The starting design is an 86-residue helical minibinder set against a ChsH2 rubredoxin-like zinc ribbon domain-containing protein from an unclassified Pseudonocardia. All structures and binding effects here are computed, and none is measured.

Target sequence: MSTASLVARHVDALLAGRLLAHRCSECRQITFPMTTACTGCGSFHHEEISLTGRGLLLFATHAGAPPAGPHPAETAPHVYCHVLLDEGVPVHAILLDVAATPEAMADLYERRNVIVDVAVPATADPLPLPAFRLRRPGRY

Starting binder: NLLYELILILIDAPQSSTEEDAEEAFKKAVEEIVKILKKNGIDPEKIERFEKGTEKAIKQFEGGPTKAEKVYLKLQIIQFLERALQ

Backbone model:
């Protein structure tokens, strides 16, 4: 499968609320996004799988704190996050429906075991990053 | 958090470059990351795998990656970086 085809499949899946990955047939490591060679062992033998999209929020940030002070750019209203999926796969993504402010980040850091679910990226923001939302309390 | 610092290099450098094509910007970011990995005593075998993996990934997009392909490549490089830090 060509690289352009992998990227197109990845983007189409994101827009459908899905995360496509490869599971290596040799070392069994899961790679996300899909790669031609396993990131763990270099094997080209793999199968395409769909990840659950459920995980734990590892950290979130609204800005690159080091270079630009408290508000690096008003034109970058995104909250970026790192999510550890149930499958043990870390994912860099956008965290939706959370204010891109220091106060909102502090509120998140006070919470423990924050669960997130994969979401469809907002149509008004066509960035091709994976997207997640906080799971609402009290849901099963 | 070393992973977060290295991700920032990757996110900022390729998008802030105005004079060079995206391939060269990614190559420069990877070189800076490798220097930091070496300074932090990361296993040379893991660094070599990172360098080889990212080189192959960048070559997949020779001739100017699209916006979607740039994001995909960033995600691929982050994945290689995570493996190097295990």
């Amino acid at each position: 499968m060509s690289t352009a085809s992998l990227v197109a499949r990845h983007v189409d899946a994101l827009l459908a609320g899905r995360l496509l990955a490869h599971r290596c047939s040799e070392c069994r490591q899961i790679t996300f996004p899909m790669t031609t060679a396993c990131t763990g062992c270099g094997s080209f033998h793999h199968e395409e799988i769909s990840l659950t999209g459920r995980g734990l929020l590892l950290f979130a940030t609204h800005a690159g704190a080091p270079p630009a002070g408290p508000h690096p750019a008003e034109t970058a209203p995104h909250v970026y996050c790192h999510v550890l999926l149930d499958e043990g796969v870390p994912v860099h993504a956008i965290l939706l429906d959370v204010a891109a402010t220091p106060e909102a980040m502090a509120d998140l850091y006070e919470r423990r075991n924050v669960i997130v679910d994969v979401a469809v990226p907002a149509t008004a923001d066509p960035l091709p990053l994976p997207a997640f939302r906080l799971r609402r309390p009290g849901r099963y | 958090n070393l992973l977060y610092e290295l991700i920032l290099i990757l996110i900022d450098a390729p998008q802030s470059s105005t004079e060079e094509d995206a391939e060269e910007a990614f190559k420069k970011a990877v070189e800076e990351i490798v220097k930091i990995l070496k300074k932090n005593g990361i296993d040379p075998e893991k660094i070599e795998r990172f360098e080889k993996g990212t080189e192959k990934a960048i070559k997949q997009f020779e001739g100017g990656p699209t916006k979607a392909e740039k994001v995909y490549l960033k995600l691929q490089i982050i994945q290689f970086l995570e493996r190097a830090l295990q």

Target residues are labelled as such throughout; all others belong to the binder. Helix 4 makes most of the contacts, laying V71, Y72 and L75 across target P33 and the target's 128–130 loop, while Q79, E82 and R83 form hydrogen bonds farther along. On helix 1, L3 and Y4 meet target strand residues F59, T61 and H82. Q60 and F61 rest against the target's N-terminal helix. Each mutant is built on, and compared with, the best design so far, called the reference.

## Mutant 1

With R49K+Q60E applied, binding to the target is presumably enhanced. On helix 3, Q60 packs against target T3 and hydrogen-bonds to target T36; E60 bonds to both. A carboxylate accepts hydrogen bonds well from threonines, which may explain the gain, since neither R49 nor K49 makes a steady contact here. Both mutations carry forward.

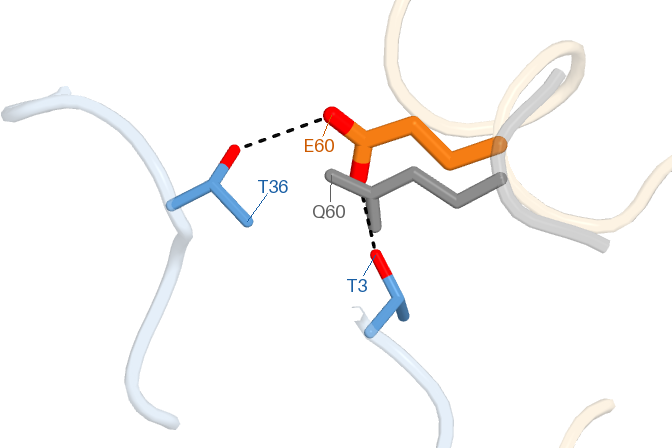
Q60E beside target T3 and T36, with the old side chain gray, the new one orange and target residues blue. Only one of the repeated predictions is pictured each time, with dashes for its possible hydrogen bonds; the description keeps to bonds found in a majority of the models.

## Mutant 2

Predicted binding by L3V+L75T trails far behind the reference, and the binder cannot be placed reliably. In the reference, L3 touches target F59 and H82, and L75 sits among target P33, H92, L129 and P130. A short, polar threonine probably fills that largely nonpolar site poorly, though L3V may contribute.

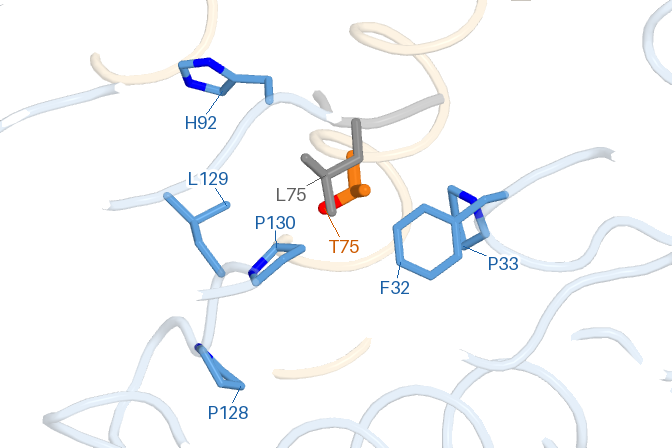
L75T among target P33, H92, L129 and P130.

## Mutant 3

Y72V+L75N presumably makes the binder far inferior to the reference. V72 still touches target V7, H10 and P33, but loses target P128 and the tyrosine's hydrogen bond to the target M34 backbone. N75 retains only target P33. Shrinking both residues likely hollows out the middle of the interface.

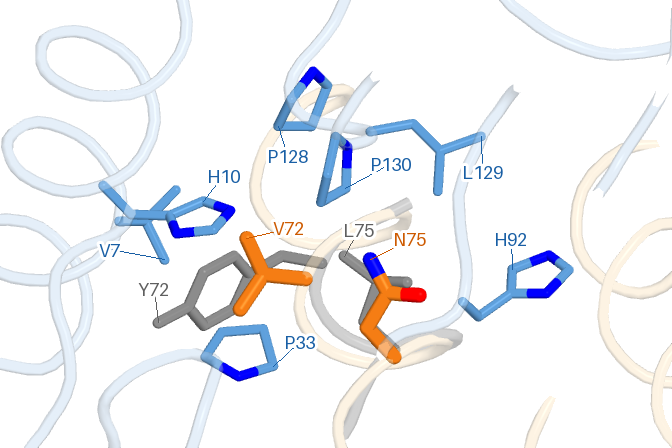
Y72V+L75N near target V7, H10, P33 and H92.

## Mutant 4

In the E60Q+E82Q mutant, the binder's modelled hold on the target is weaker. Q82 keeps the glutamate's contacts with target H82 and P90, whereas Q60 bonds to target T3 but no longer to target T36. This fits a preference for glutamate at 60, although two charges disappear together.

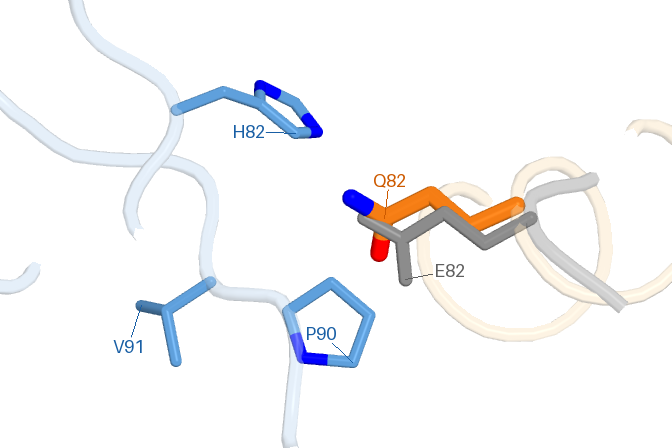
E82Q beside target H82 and P90.

## Mutant 5

G53N+K74M is predicted to outperform the reference. Neither original residue makes a steady contact. N53, on helix 3, now hydrogen-bonds to the target T39 backbone, and M74, on helix 4, packs against target A68. Either addition could account for the gain, and both join the reference.

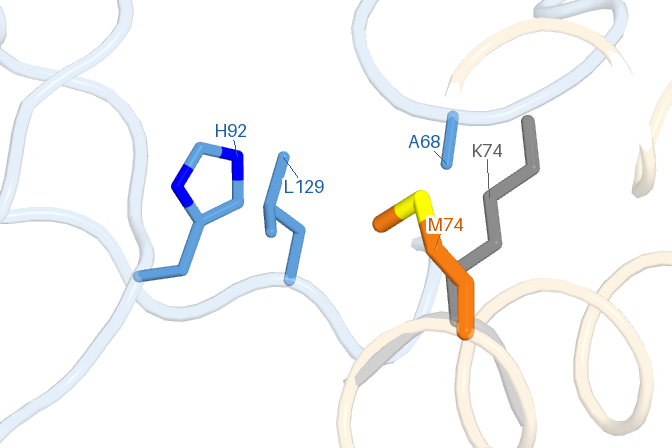
K74M near target A68, H92 and L129.

## Mutant 6

L3W+E82F leaves predicted binding about level with the reference. W3 gives up target F59 but hydrogen-bonds to target H82, as E82 did, while F82 packs on target L84 and P90. I7 and I11 gain contacts, and Y4, Y72 and L75 lose some. These changes may roughly cancel.

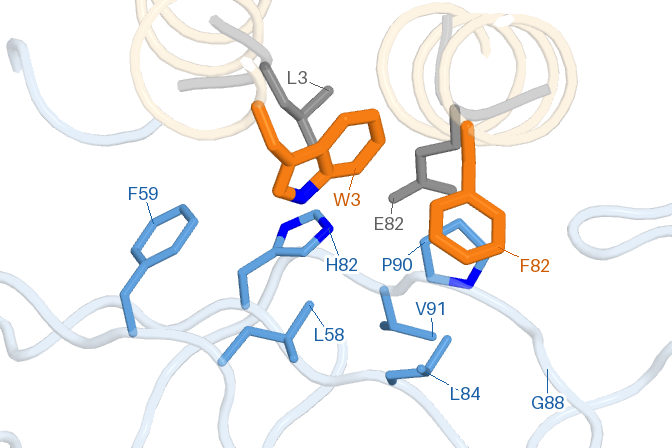
L3W+E82F around target F59, H82, L84 and P90.

## Mutant 7

With E82M+R83L applied, binding is presumably reduced. M82 packs on target H82, P90 and H92 without the glutamate's hydrogen bond. L83 only grazes the target, where R83 bonds to target T39 and the target I30 backbone. The end of helix 4 seems to need some hydrogen bonding, which neither replacement supplies.

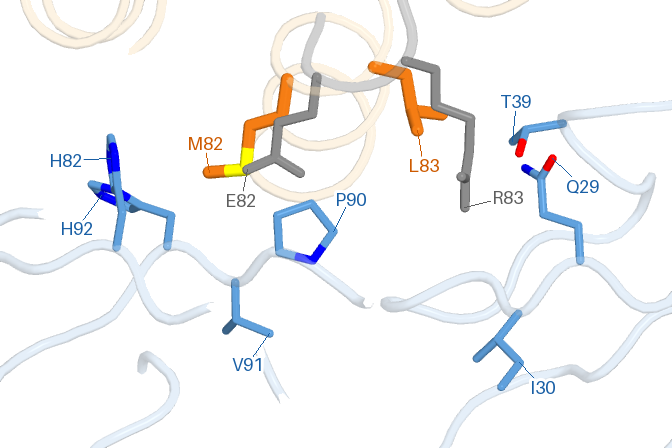
E82M+R83L near target Q29, I30, T39 and H82.

## Mutant 8

Computed binding by L3A+F61Y falls short of the reference. A3 is too short to keep leucine's contacts with target F59 and H82. In the loop before helix 4, Y61 retains target T3 but loses target V7. Lost nonpolar packing at either site is a plausible cause.

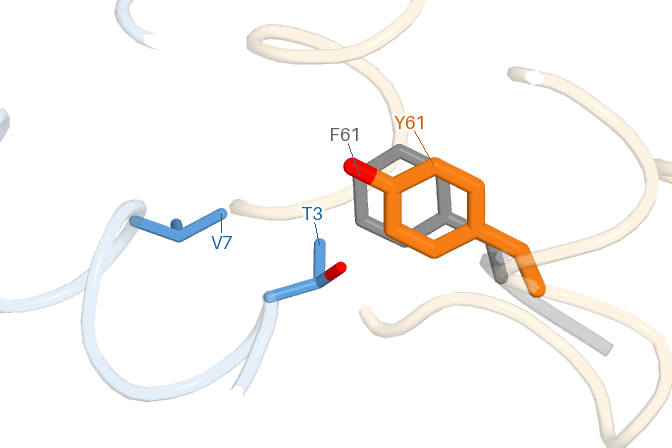
F61Y beside target T3 and V7.

## Mutant 9

L3H+Y4R presumably makes the binder inferior to the reference. H3 keeps the leucine's partners, but R4 loses the tyrosine's packing on target F59 and its hydrogen bond to target T61. Two more polar side chains may be a poor match for the target's phenylalanine ring.

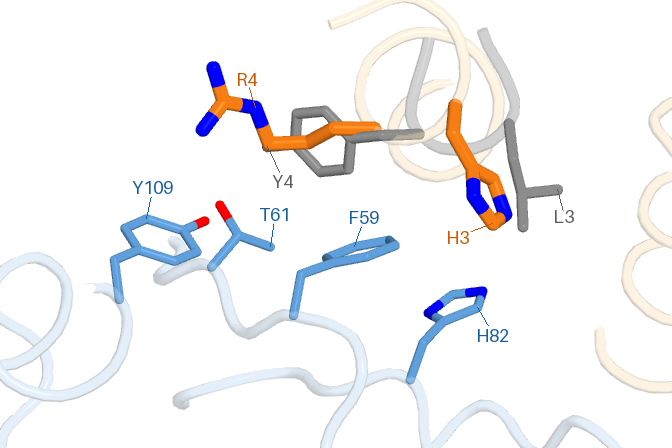
L3H+Y4R near target F59, T61 and H82.

## Mutant 10

In the L75R+I78V mutant, the predicted hold is far weaker, and no dependable bound arrangement emerges. In the reference, L75 and I78 both pack on target H92. Arginine would bring a long, charged side chain between target P33 and L129, probably a costly burial, while valine shortens its neighbor.

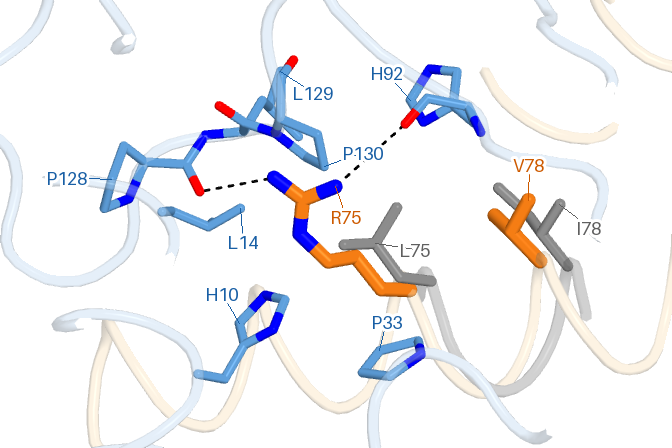
L75R+I78V among target P33, H92 and L129.

## Mutant 11

N1Y+P14N is expected to underperform the reference. Y1 turns a glancing contact with target F59 into real packing, but N14 loses proline's light touch on target A68 and P70. Elsewhere, L3 leaves target H82 and E60 loses its bond to target T36. These indirect losses may outweigh the new packing.

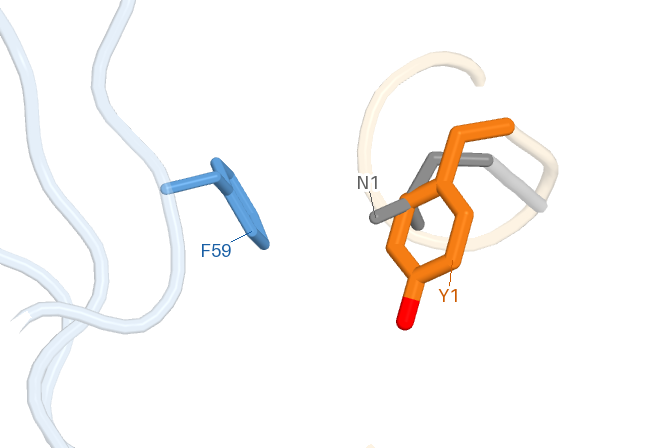
N1Y beside target F59.

## Mutant 12

Y4F+V71S sends predicted binding down against the reference. F4 keeps the ring contacts but lacks the hydroxyl that bonds to target T61. S71 gains a hydrogen bond to the target P128 backbone while giving up valine's packing on target L127 and L129. That looks like a poor trade beside a nonpolar loop, though Y4F may share the cost.

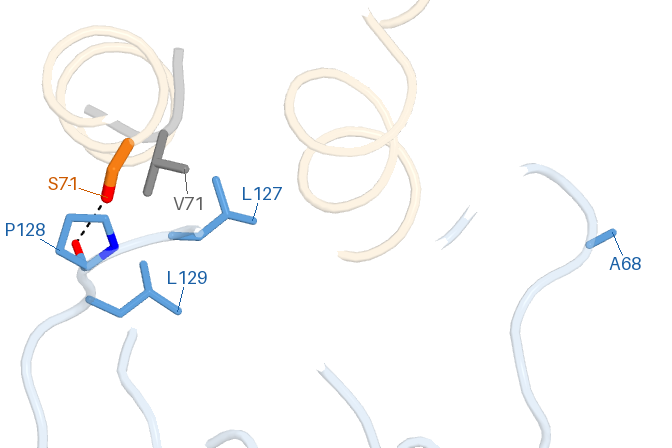
V71S against target L127, P128 and L129.

## Mutant 13

With F61Q+Q79M applied, binding is presumably diminished. Q61 scarcely reaches target T3 and loses target V7. M79 packs on target T31 and P33 but cannot reproduce glutamine's hydrogen bonds to the backbone of target F32 and P33. Each site appears to get the chemistry that suits the other.

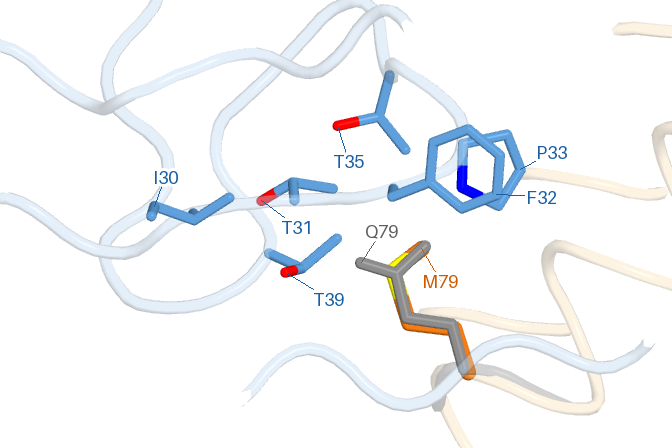
Q79M near target T31, F32 and P33.

## Mutant 14

Modelled binding by L75R+R83H lags far behind the reference, with the binder's position uncertain. Histidine is shorter than R83 and may miss target I30 and T39. The mutation shared with mutant 10, however, is L75R, which points toward a charge at this nonpolar site as the common problem.

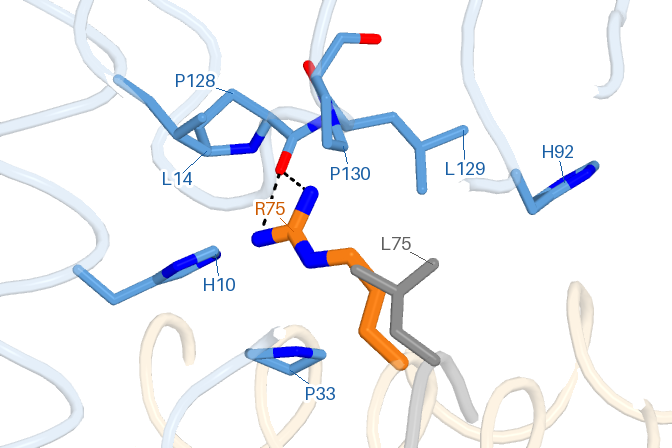
L75R among target P33, H92 and L129.

## Mutant 15

L3I+K67L presumably makes the binder superior to the reference. I3 keeps target F59 and drops target H82. L67, on helix 4, touches target L127 just as the lysine does. No contact is gained, so the cause is unclear, though leucine may be the better partner for another leucine. Both mutations are retained.

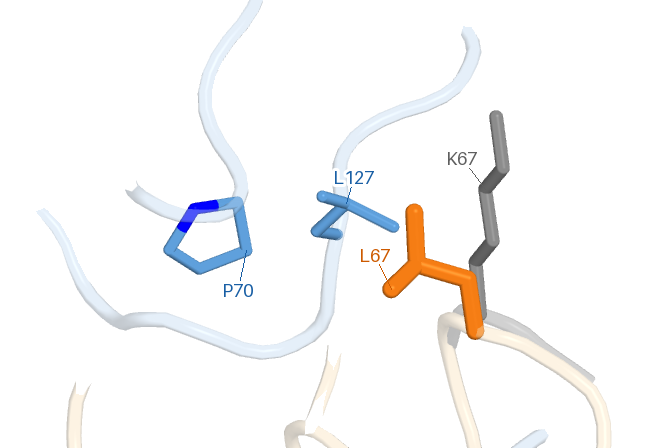
K67L beside target P70 and L127.

## Mutant 16

In the I3F+Q76N mutant, the computed hold on the target is weaker. F3 reaches target H82 as well as target F59, but I7 loses target H92, and Y72 and L75 lose target P128. The shorter N76 forfeits glutamine's hydrogen bond to the target M34 backbone and its packing on target T35. Either mutation could be unsettling the fit.

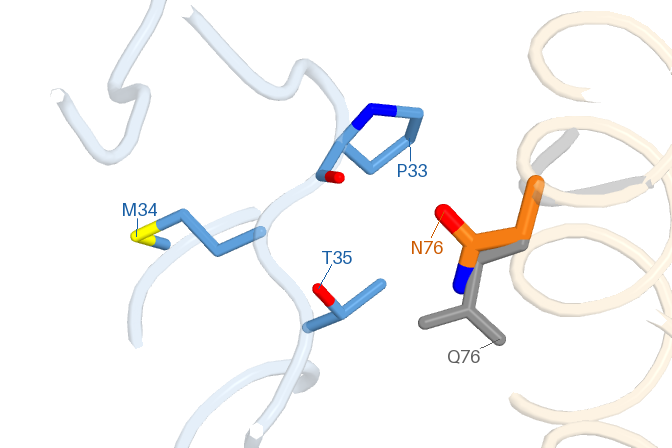
Q76N near target P33, M34 and T35.

## Mutant 17

I3T+V71T is predicted to do worse than the reference. T3 loses target F59 and only brushes target H82. T71 keeps target L127 but exchanges target P70 and P128 for target L129. Each mutation puts a hydroxyl on a nonpolar face, and the result at 71 echoes the serine in mutant 12.

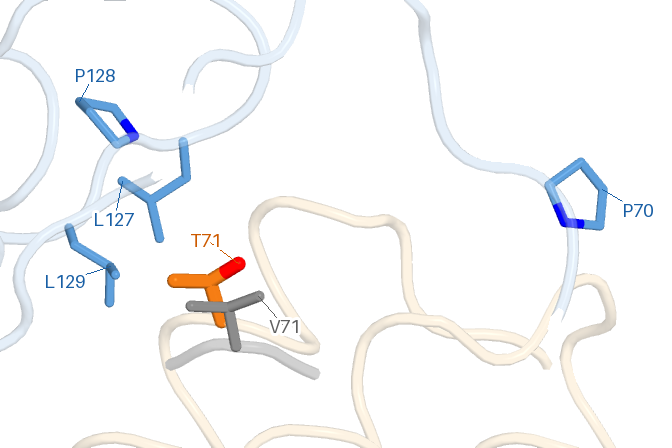
V71T among target P70, L127, P128 and L129.

## Mutant 18

E69Q+Q76N leaves expected binding roughly flat against the reference. Residue 69 only skims target A4 and V7 in either form. N76 again loses the bond to target M34, this time packing on target P33. That bond therefore seems dispensable, which suggests, without proving, that I3F is the costlier mutation in mutant 16.

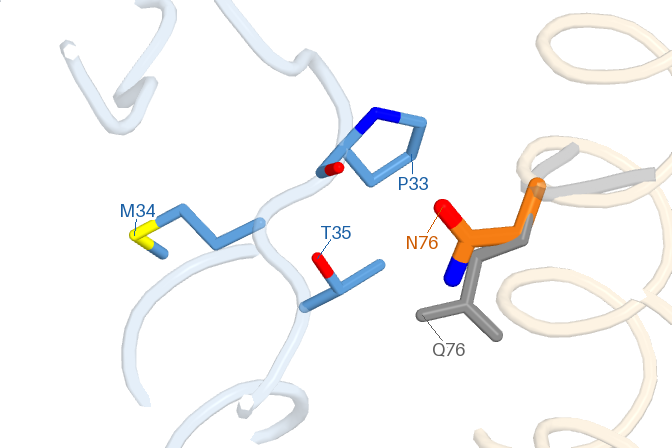
Q76N beside target P33, M34 and T35.

## The final design

The best design is mutant 15, carrying L3I+R49K+G53N+Q60E+K67L+K74M. Its modelled interface is confident, and its predicted binding is far better than the starting design's. In this model K49 hydrogen-bonds to the target G40 backbone, while M74 has no steady contact.

Final binder: NLIYELILILIDAPQSSTEEDAEEAFKKAVEEIVKILKKNGIDPEKIEKFEKNTEKAIKEFEGGPTLAEKVYLMLQIIQFLERALQ

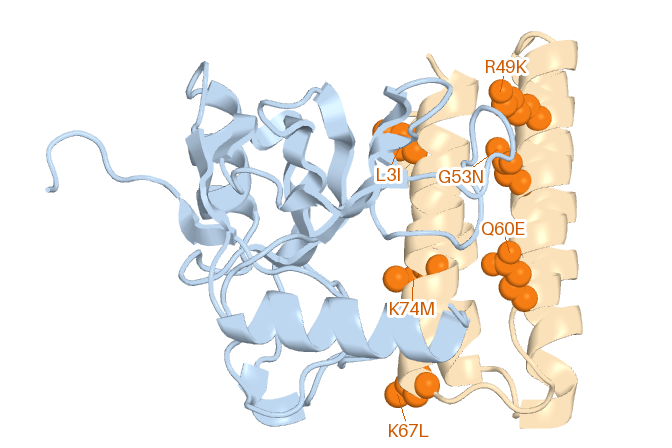
The final complex, with the target pale blue, the binder pale orange and side chains that differ from the start as orange spheres.

## What this target wants

The predictions favor a nonpolar center on helix 4: leucine at 75 against target P33, H92 and L129, flanked by V71, Y72 and I78, with L67 beside target L127. Around it they favor hydrogen-bonding side chains: Q79 and R83 toward target residues 30–33 and T39, N53 toward target T39, and E60 toward target T36. Isoleucine or leucine at 3 and tyrosine at 4 suit target F59, and phenylalanine at 61 suits the target's N-terminal helix. Positions 69 and 76 appear more forgiving, as does 82 when accompanied by W3.

Because mutations come in pairs, each individual preference is an inference. The predictions argue most strongly against polar or charged residues at 75, present in every mutant with a large loss. They also disfavor hydroxyls at 71, small residues at 3, and nonpolar replacements at 79 and 83.